The binder covered a mostly helical surface of a Clostridium sigma-70 family RNA polymerase sigma factor, where acidic side chains lay beside a patch of leucines and phenylalanines. No experimental measurements were used; all structures and binding effects were computational predictions.

Target, possibly a single domain of the protein: MNTNDEFRRVEAMLYNYKNTLAEIKILKRDLEILENDYRGTGAISYEEKTGKTNAFSSEVENEVIKRAEKIQRLKNKIRLKEIEIENIDDAIESLLDDEQLLVKERYFNKKSNKHVANLFNVAEQTACDYKSKVINKLMPLLISNSDYIQK

Starting minibinder, 64 residues: SEAERLDRQDAALLRELRAEFAELQRQLAETGDGERQEELQAAIRAVLTRIFKVDMRMERRARQ

The binder met this surface with its second helix, where every swap fell. Its R45, L48 and F52 lay against the hydrophobic patch, while K53, R60 and R63 formed salt bridges with the target's acidic residues. The starting design served as the first reference.

In trial 1, T49V strengthened predicted binding. Threonine had touched only target D97, whereas valine also reached L101. Exchanging a hydroxyl for a methyl kept the branched shape and probably suited the neighbouring leucine better. Elsewhere, binder Q41 gained a hydrogen bond to target N121, and binder E59 met target L21. The variant became the reference.

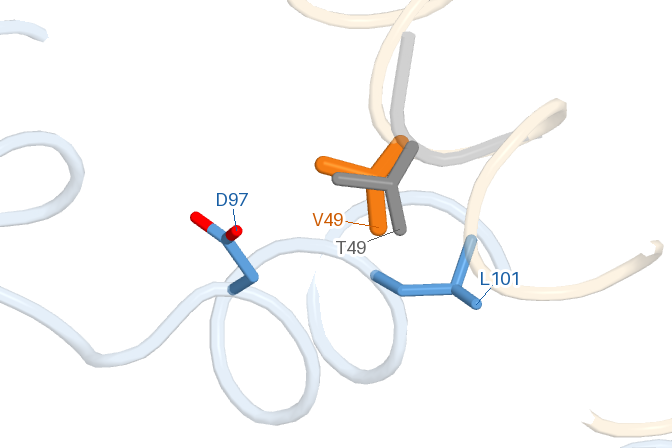
T49V with target D97 and L101, showing the old side chain in gray, the new one in orange and target residues in blue. Here and below, any dashes link polar atoms that lie close in one sampled model; some don't hold up in repeat predictions, and the text doesn't count them.

In trial 2, R45H + E59D rendered the binder far less potent in the prediction, and it was dropped. R45 had rested against target L101, L119 and F120 while hydrogen bonding to the L119 backbone, and E59 had touched target L21. Both replacements were shorter, but the variant could not be placed reliably, so neither loss could be traced.

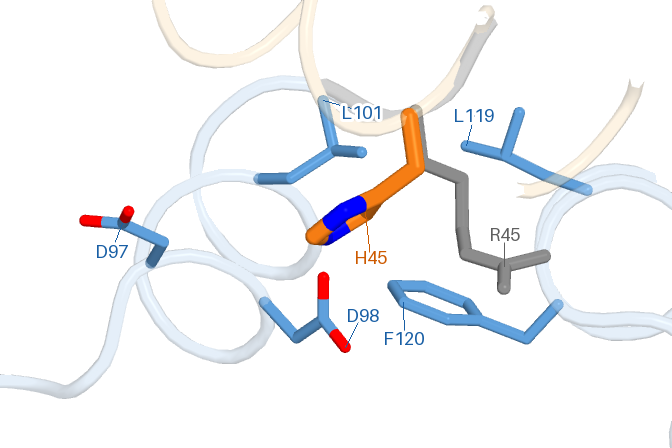
R45H, with the variant overlaid on the reference pose, near target D97, L101, L119 and F120.

When Q41N + V49I was introduced in trial 3, predicted binding weakened, and the reference stood. Asparagine, one carbon shorter than glutamine, lost the hydrogen bond to target N121 and only grazed N118 and L119. Isoleucine kept valine's contacts with target D97 and L101. The visible loss was at binder position 41, though the larger isoleucine may also have contributed.

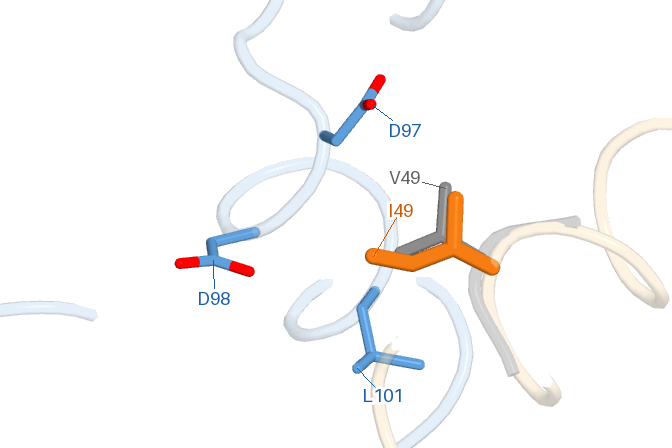
V49I beside target D97, D98 and L101.

Trial 4 placed R45L + M56Y in the binder, which greatly weakened predicted binding and was not kept. No dependable binding position emerged. Leucine could not supply arginine's hydrogen bond to the target L119 backbone, and tyrosine put a rigid ring where flexible methionine had touched target D89. Either might have been responsible.

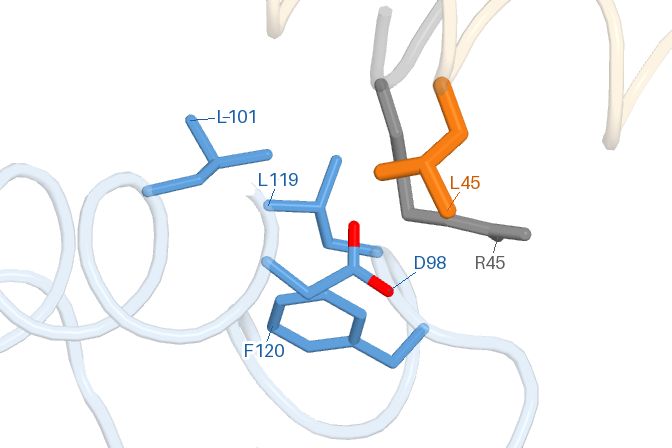
R45L beside target D98, L101, L119 and F120.

The V49D + E59N variant of trial 5 was predicted to bind far less strongly and was set aside. Its placement was uncertain. Aspartate put a negative charge where valine had touched target D97 and L101, plausibly repelling the first and suiting the second poorly. Asparagine also shortened the side chain that had reached target L21.

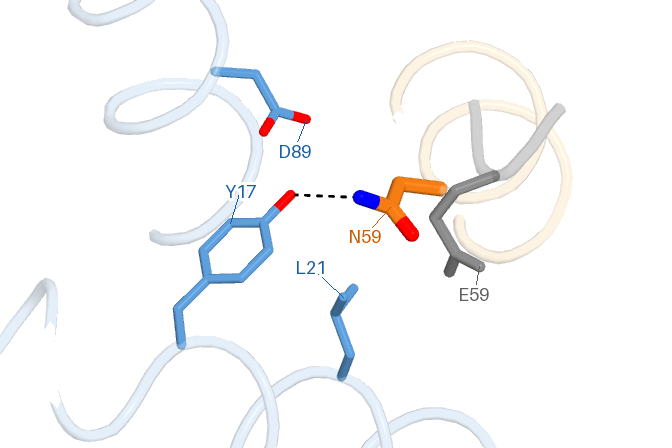
E59N near target Y17, L21 and D89.

In trial 6, the R45Q variant bound much worse, by prediction, and was discarded. This swap alone left the binder without a well-defined position on the target. Glutamine can donate hydrogen bonds, but it is shorter and uncharged. It probably could not both cover target L101, L119 and F120 and reach the L119 backbone.

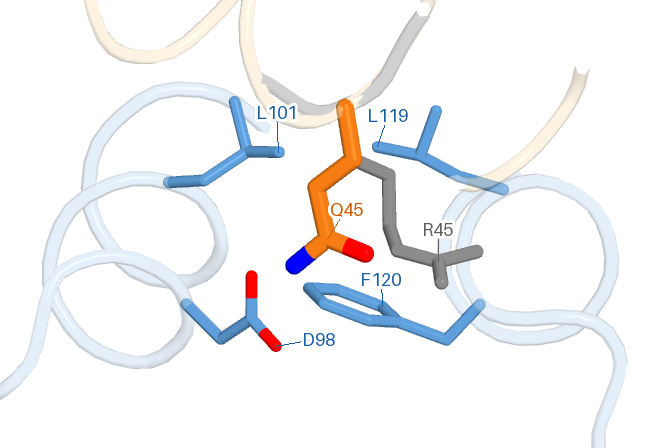
R45Q, with the variant overlaid on the reference pose, near target D98, L101, L119 and F120.

In trial 7, L48F + F52M sharply weakened predicted binding and was not retained. In the reference, L48 had touched target L101, and F52 had sat among target I92, Q100, K104 and F108. The variant docked differently, with F48 against target D98, L101, L102, F120 and Y130, and M52 against T126, A127 and Y130. Both swaps preserved hydrophobic character, which suggested that the original fit also depended on shape.

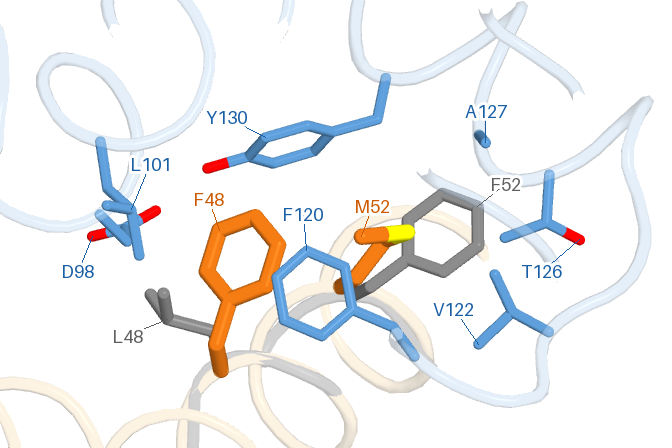
L48F + F52M, with the old binder overlaid on the new pose, near target L101, F120, T126, A127 and Y130.

In trial 8, R45L alone rendered the binder far less potent in the model and was rejected. Again the binder could not be positioned with confidence, so this swap could have accounted for trial 4 without M56Y. Although target L101, L119 and F120 were hydrophobic, leucine apparently could not replace arginine's long chain and charged, hydrogen-bonding tip.

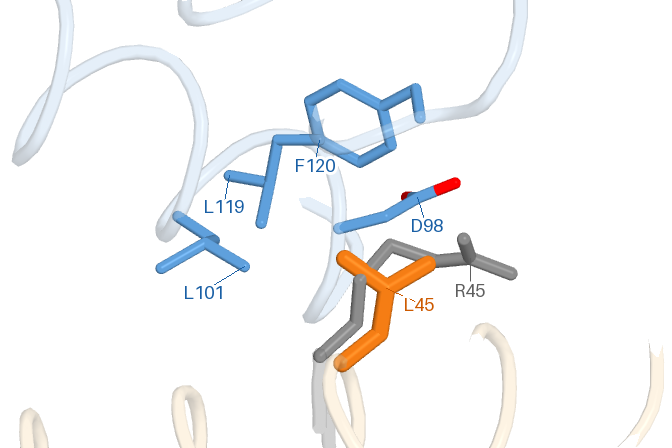
R45L on its own, with target D98, L101, L119 and F120.

When R45I + L48Y was introduced in trial 9, computed binding fell steeply, and the reference was kept. No reliable complex was obtained. Isoleucine lacked arginine's reach and its side-chain bond to the target L119 backbone, while tyrosine brought a bulky, hydroxyl-bearing ring to the spot beside target L101. Their effects could not be separated.

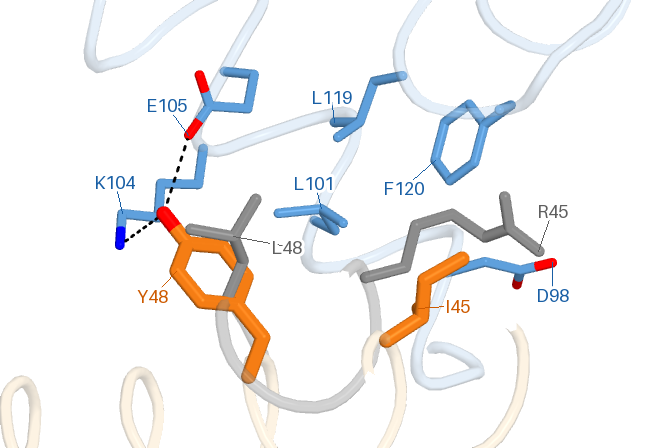
R45I + L48Y among target L101, K104, E105, L119 and F120.

Trial 10 placed Q37E + A62R in the binder, which severely weakened predicted binding and was abandoned. Neither original residue had touched the target consistently, yet the variant had no clear binding position. The contacts did not explain this result.

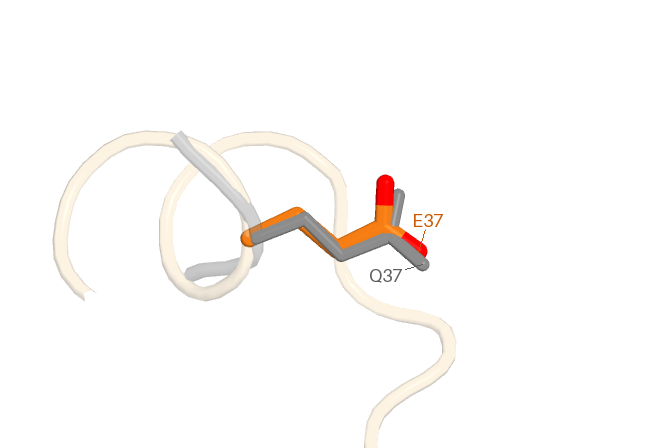
Q37E, with the variant overlaid on the reference pose and no target residue near enough to draw.

The V49I + M56H variant of trial 11 was expected to bind less strongly and was not adopted. Isoleucine again touched target D97 and L101. Histidine kept methionine's contact with target D89 and added a hydrogen bond to it, but binder Q41 lost its bond to target N121. Trial 3 had shared both V49I and that loss, hinting that valine fitted better, though isoleucine was never tested alone.

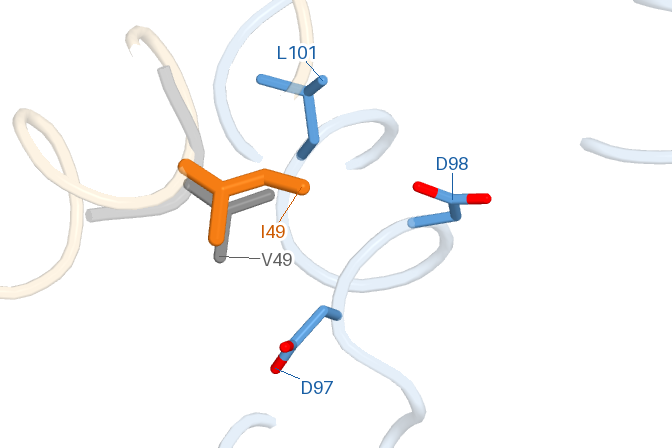
V49I with target D97, D98 and L101.

In trial 12, the E38R + R60K variant bound better, by prediction, and became the reference. Binder position 38 made no lasting contact before or after. R60 had formed salt bridges with target D89, D90 and E93, whereas lysine kept only the one to E93. These contacts did not account for the gain. The more positive charge from E38R may have suited the acidic surface, but neither swap was isolated.

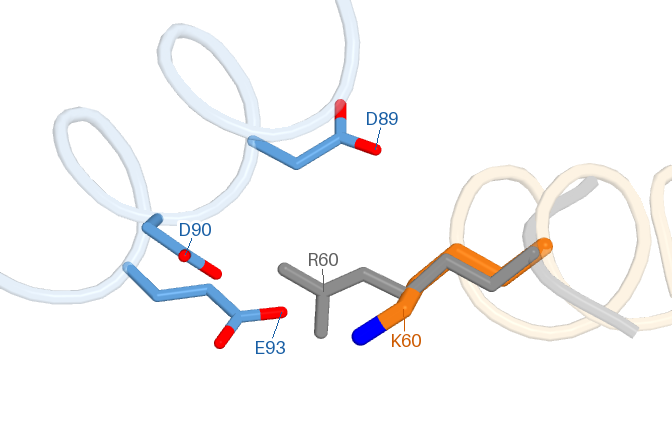
R60K facing target D89, D90 and E93.

In trial 13, D55E + E59Q strengthened predicted binding, and both swaps were carried forward. D55 had made no regular contact, but glutamate, one carbon longer, formed a salt bridge with target K104. Glutamine kept the contact E59 had made with target L21, and also lay against Y17 and hydrogen bonded to it. A neutral amide of the same length plausibly suited these uncharged neighbours. Either swap, or both, could have produced the gain.

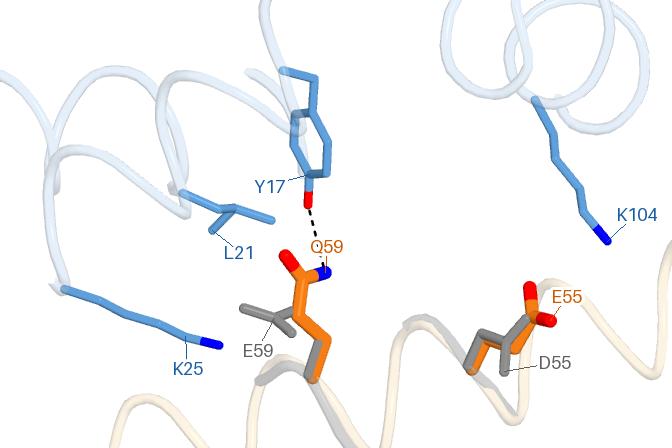
D55E + E59Q with target Y17, L21, K25 and K104.

In trial 14, Q59D + K60L rendered the binder much less potent in the prediction, and the reference stayed. The short aspartate lost target Y17 and L21. Leucine, being uncharged, lost the salt bridge to target E93, along with a contact lysine had by then made with D89. Binder M56 regained a contact with D89, which apparently did not compensate.

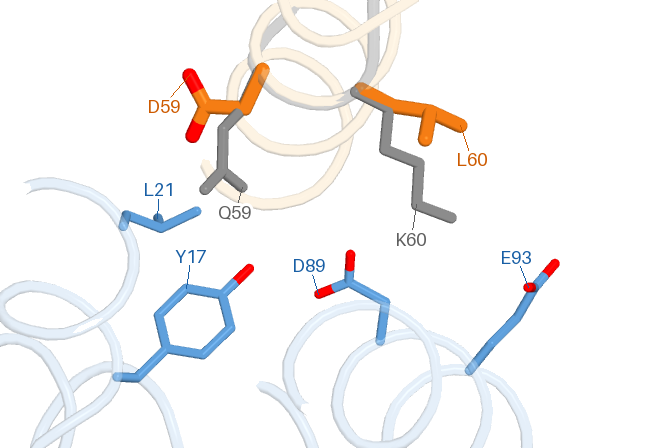
Q59D + K60L near target Y17, L21, D89 and E93.

When Q41W + R45Y was introduced in trial 15, modelled binding was greatly weakened, and the pair was dropped. The binder's placement became uncertain. Large rings had replaced the flexible side chains that met target N121 and the L101, L119 and F120 patch. The earlier single swaps suggested that losing R45 could have been enough.

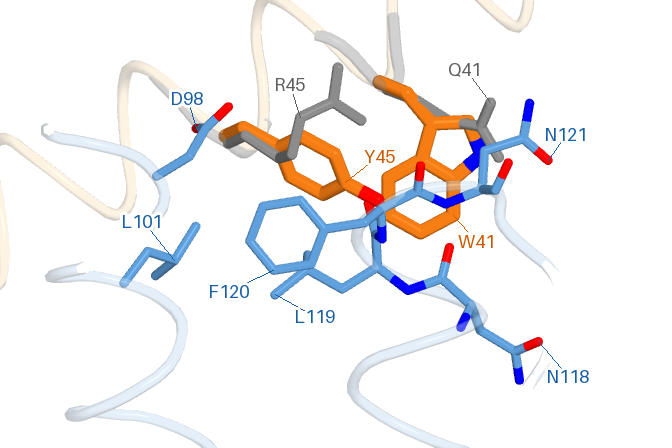
Q41W + R45Y, with the variant overlaid on the reference pose, near target L101, L119, F120 and N121.

Trial 16 placed Q59Y in the binder, which weakened predicted binding and was not kept. Tyrosine still lay against target Y17 and L21 but lacked glutamine's hydrogen bond to Y17. Since nothing else was swapped, this suggested that the bond was worth more than added aromatic surface.

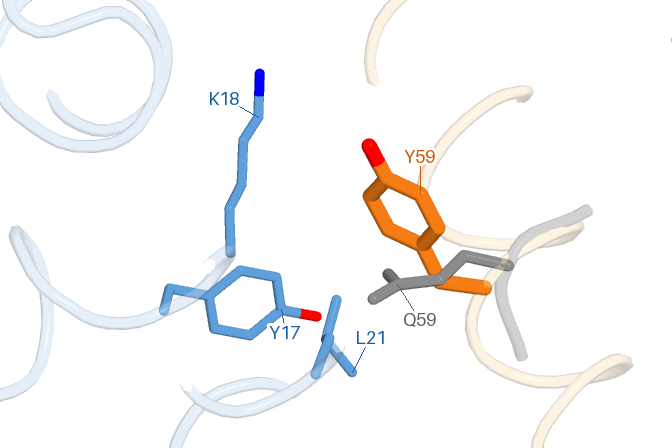
Q59Y beside target Y17, K18 and L21.

The R45Y + K53L variant of trial 17 was predicted to bind far less strongly and was discarded. No trustworthy docking emerged. Besides removing arginine from the hydrophobic patch, it replaced the lysine that had formed a salt bridge with target D97 and a hydrogen bond with Q100. Leucine could make neither, but its share of the loss remained unknown.

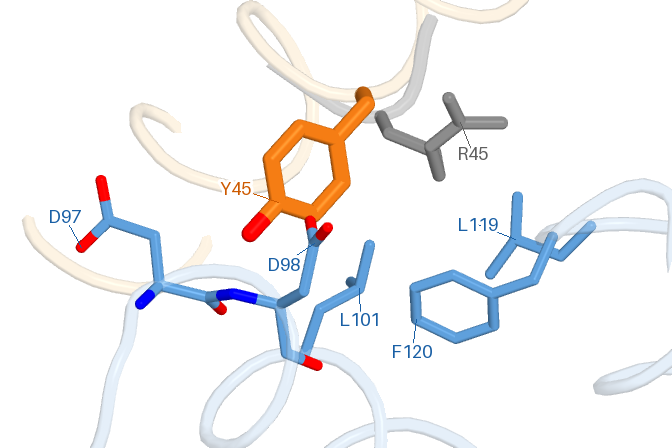
R45Y, with the variant overlaid on the reference pose, near target D97, L101, L119 and F120.

In trial 18, the F52T variant bound far worse in the model and was set aside. Phenylalanine had spanned target I92, Q100, K104 and F108, whereas threonine reached only K104, hydrogen bonding to it. Binder M56 picked up target I92 and binder R63 met target E86, while R45 lost target L101 and K60 lost target D89. The small polar residue probably left a hollow that the ring had filled.

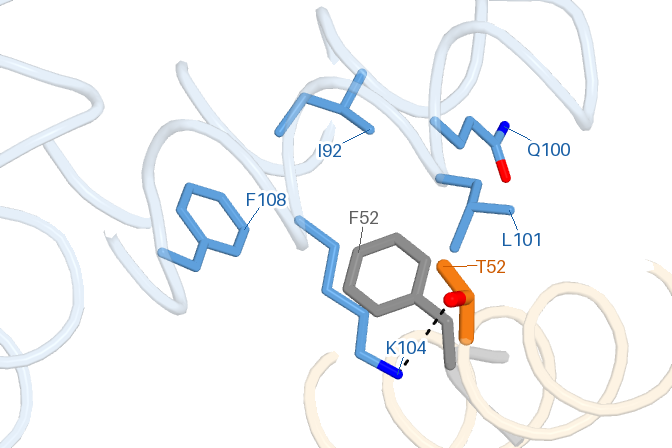
F52T among target I92, Q100, L101, K104 and F108.

In trial 19, L48R strongly weakened predicted binding, and the reference was retained. Leucine had touched target L101 and L119. Arginine kept L101 and formed a salt bridge with target E105 but gave up L119, and binder Q41 lost its contact with target N121. The new ion pair apparently did not repay the disturbed hydrophobic fit.

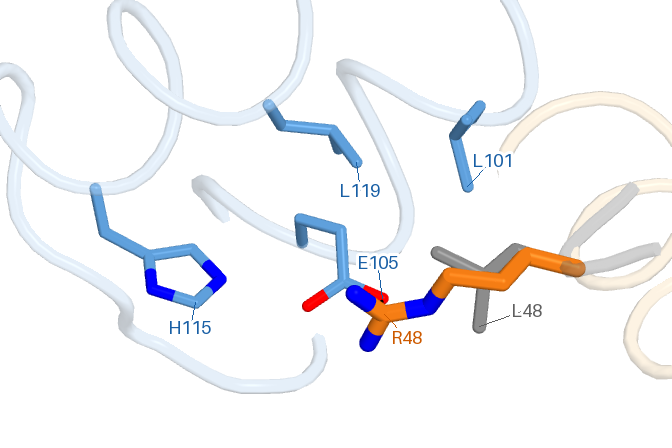
L48R with target L101, E105, H115 and L119.

The best design overall was that of trial 13, carrying E38R + T49V + D55E + E59Q + R60K. It was predicted to bind far better than the starting design, with a confidently modelled interface.

Final sequence: SEAERLDRQDAALLRELRAEFAELQRQLAETGDGERQRELQAAIRAVLVRIFKVEMRMQKRARQ

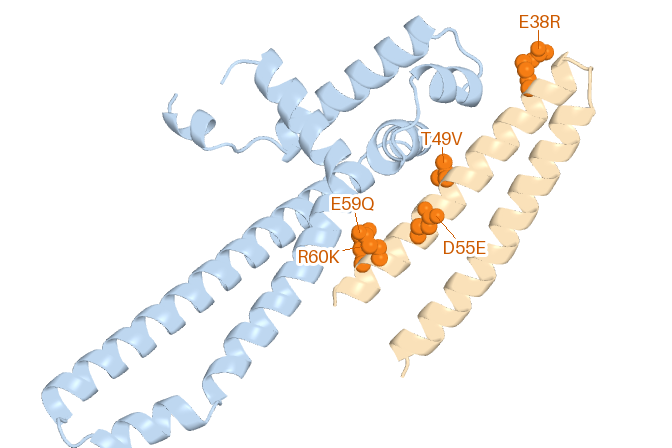
The final complex, with the target in pale blue, the binder in pale orange and side chains that differ from the start as orange spheres.

The predictions favored a binder centred on R45, L48 and F52. Position 45 called for arginine, lying across target L101, L119 and F120 and bonding to the L119 backbone; every variant lacking it fared far worse. Leucine suited position 48 beside target L101 and L119, and phenylalanine suited position 52 between target I92 and F108. A small hydrophobic valine at 49 extended this core.

Around the core, the favored design used long polar side chains. Its Q41 met target N121, E55 paired with target K104, and Q59 hydrogen bonded to target Y17. Its K53, K60 and R63 paired with target D97, E93 and D89, respectively, although most of these outer positions were tested only in pairs, and R63 not at all. The predictions argued against replacing R45, putting a charge at 48, shrinking 52 to a polar residue or placing tyrosine at 59. Less certainly, they also disfavored shortening 41 or 59, enlarging or charging 49, and removing the positive charge at 53 or 60.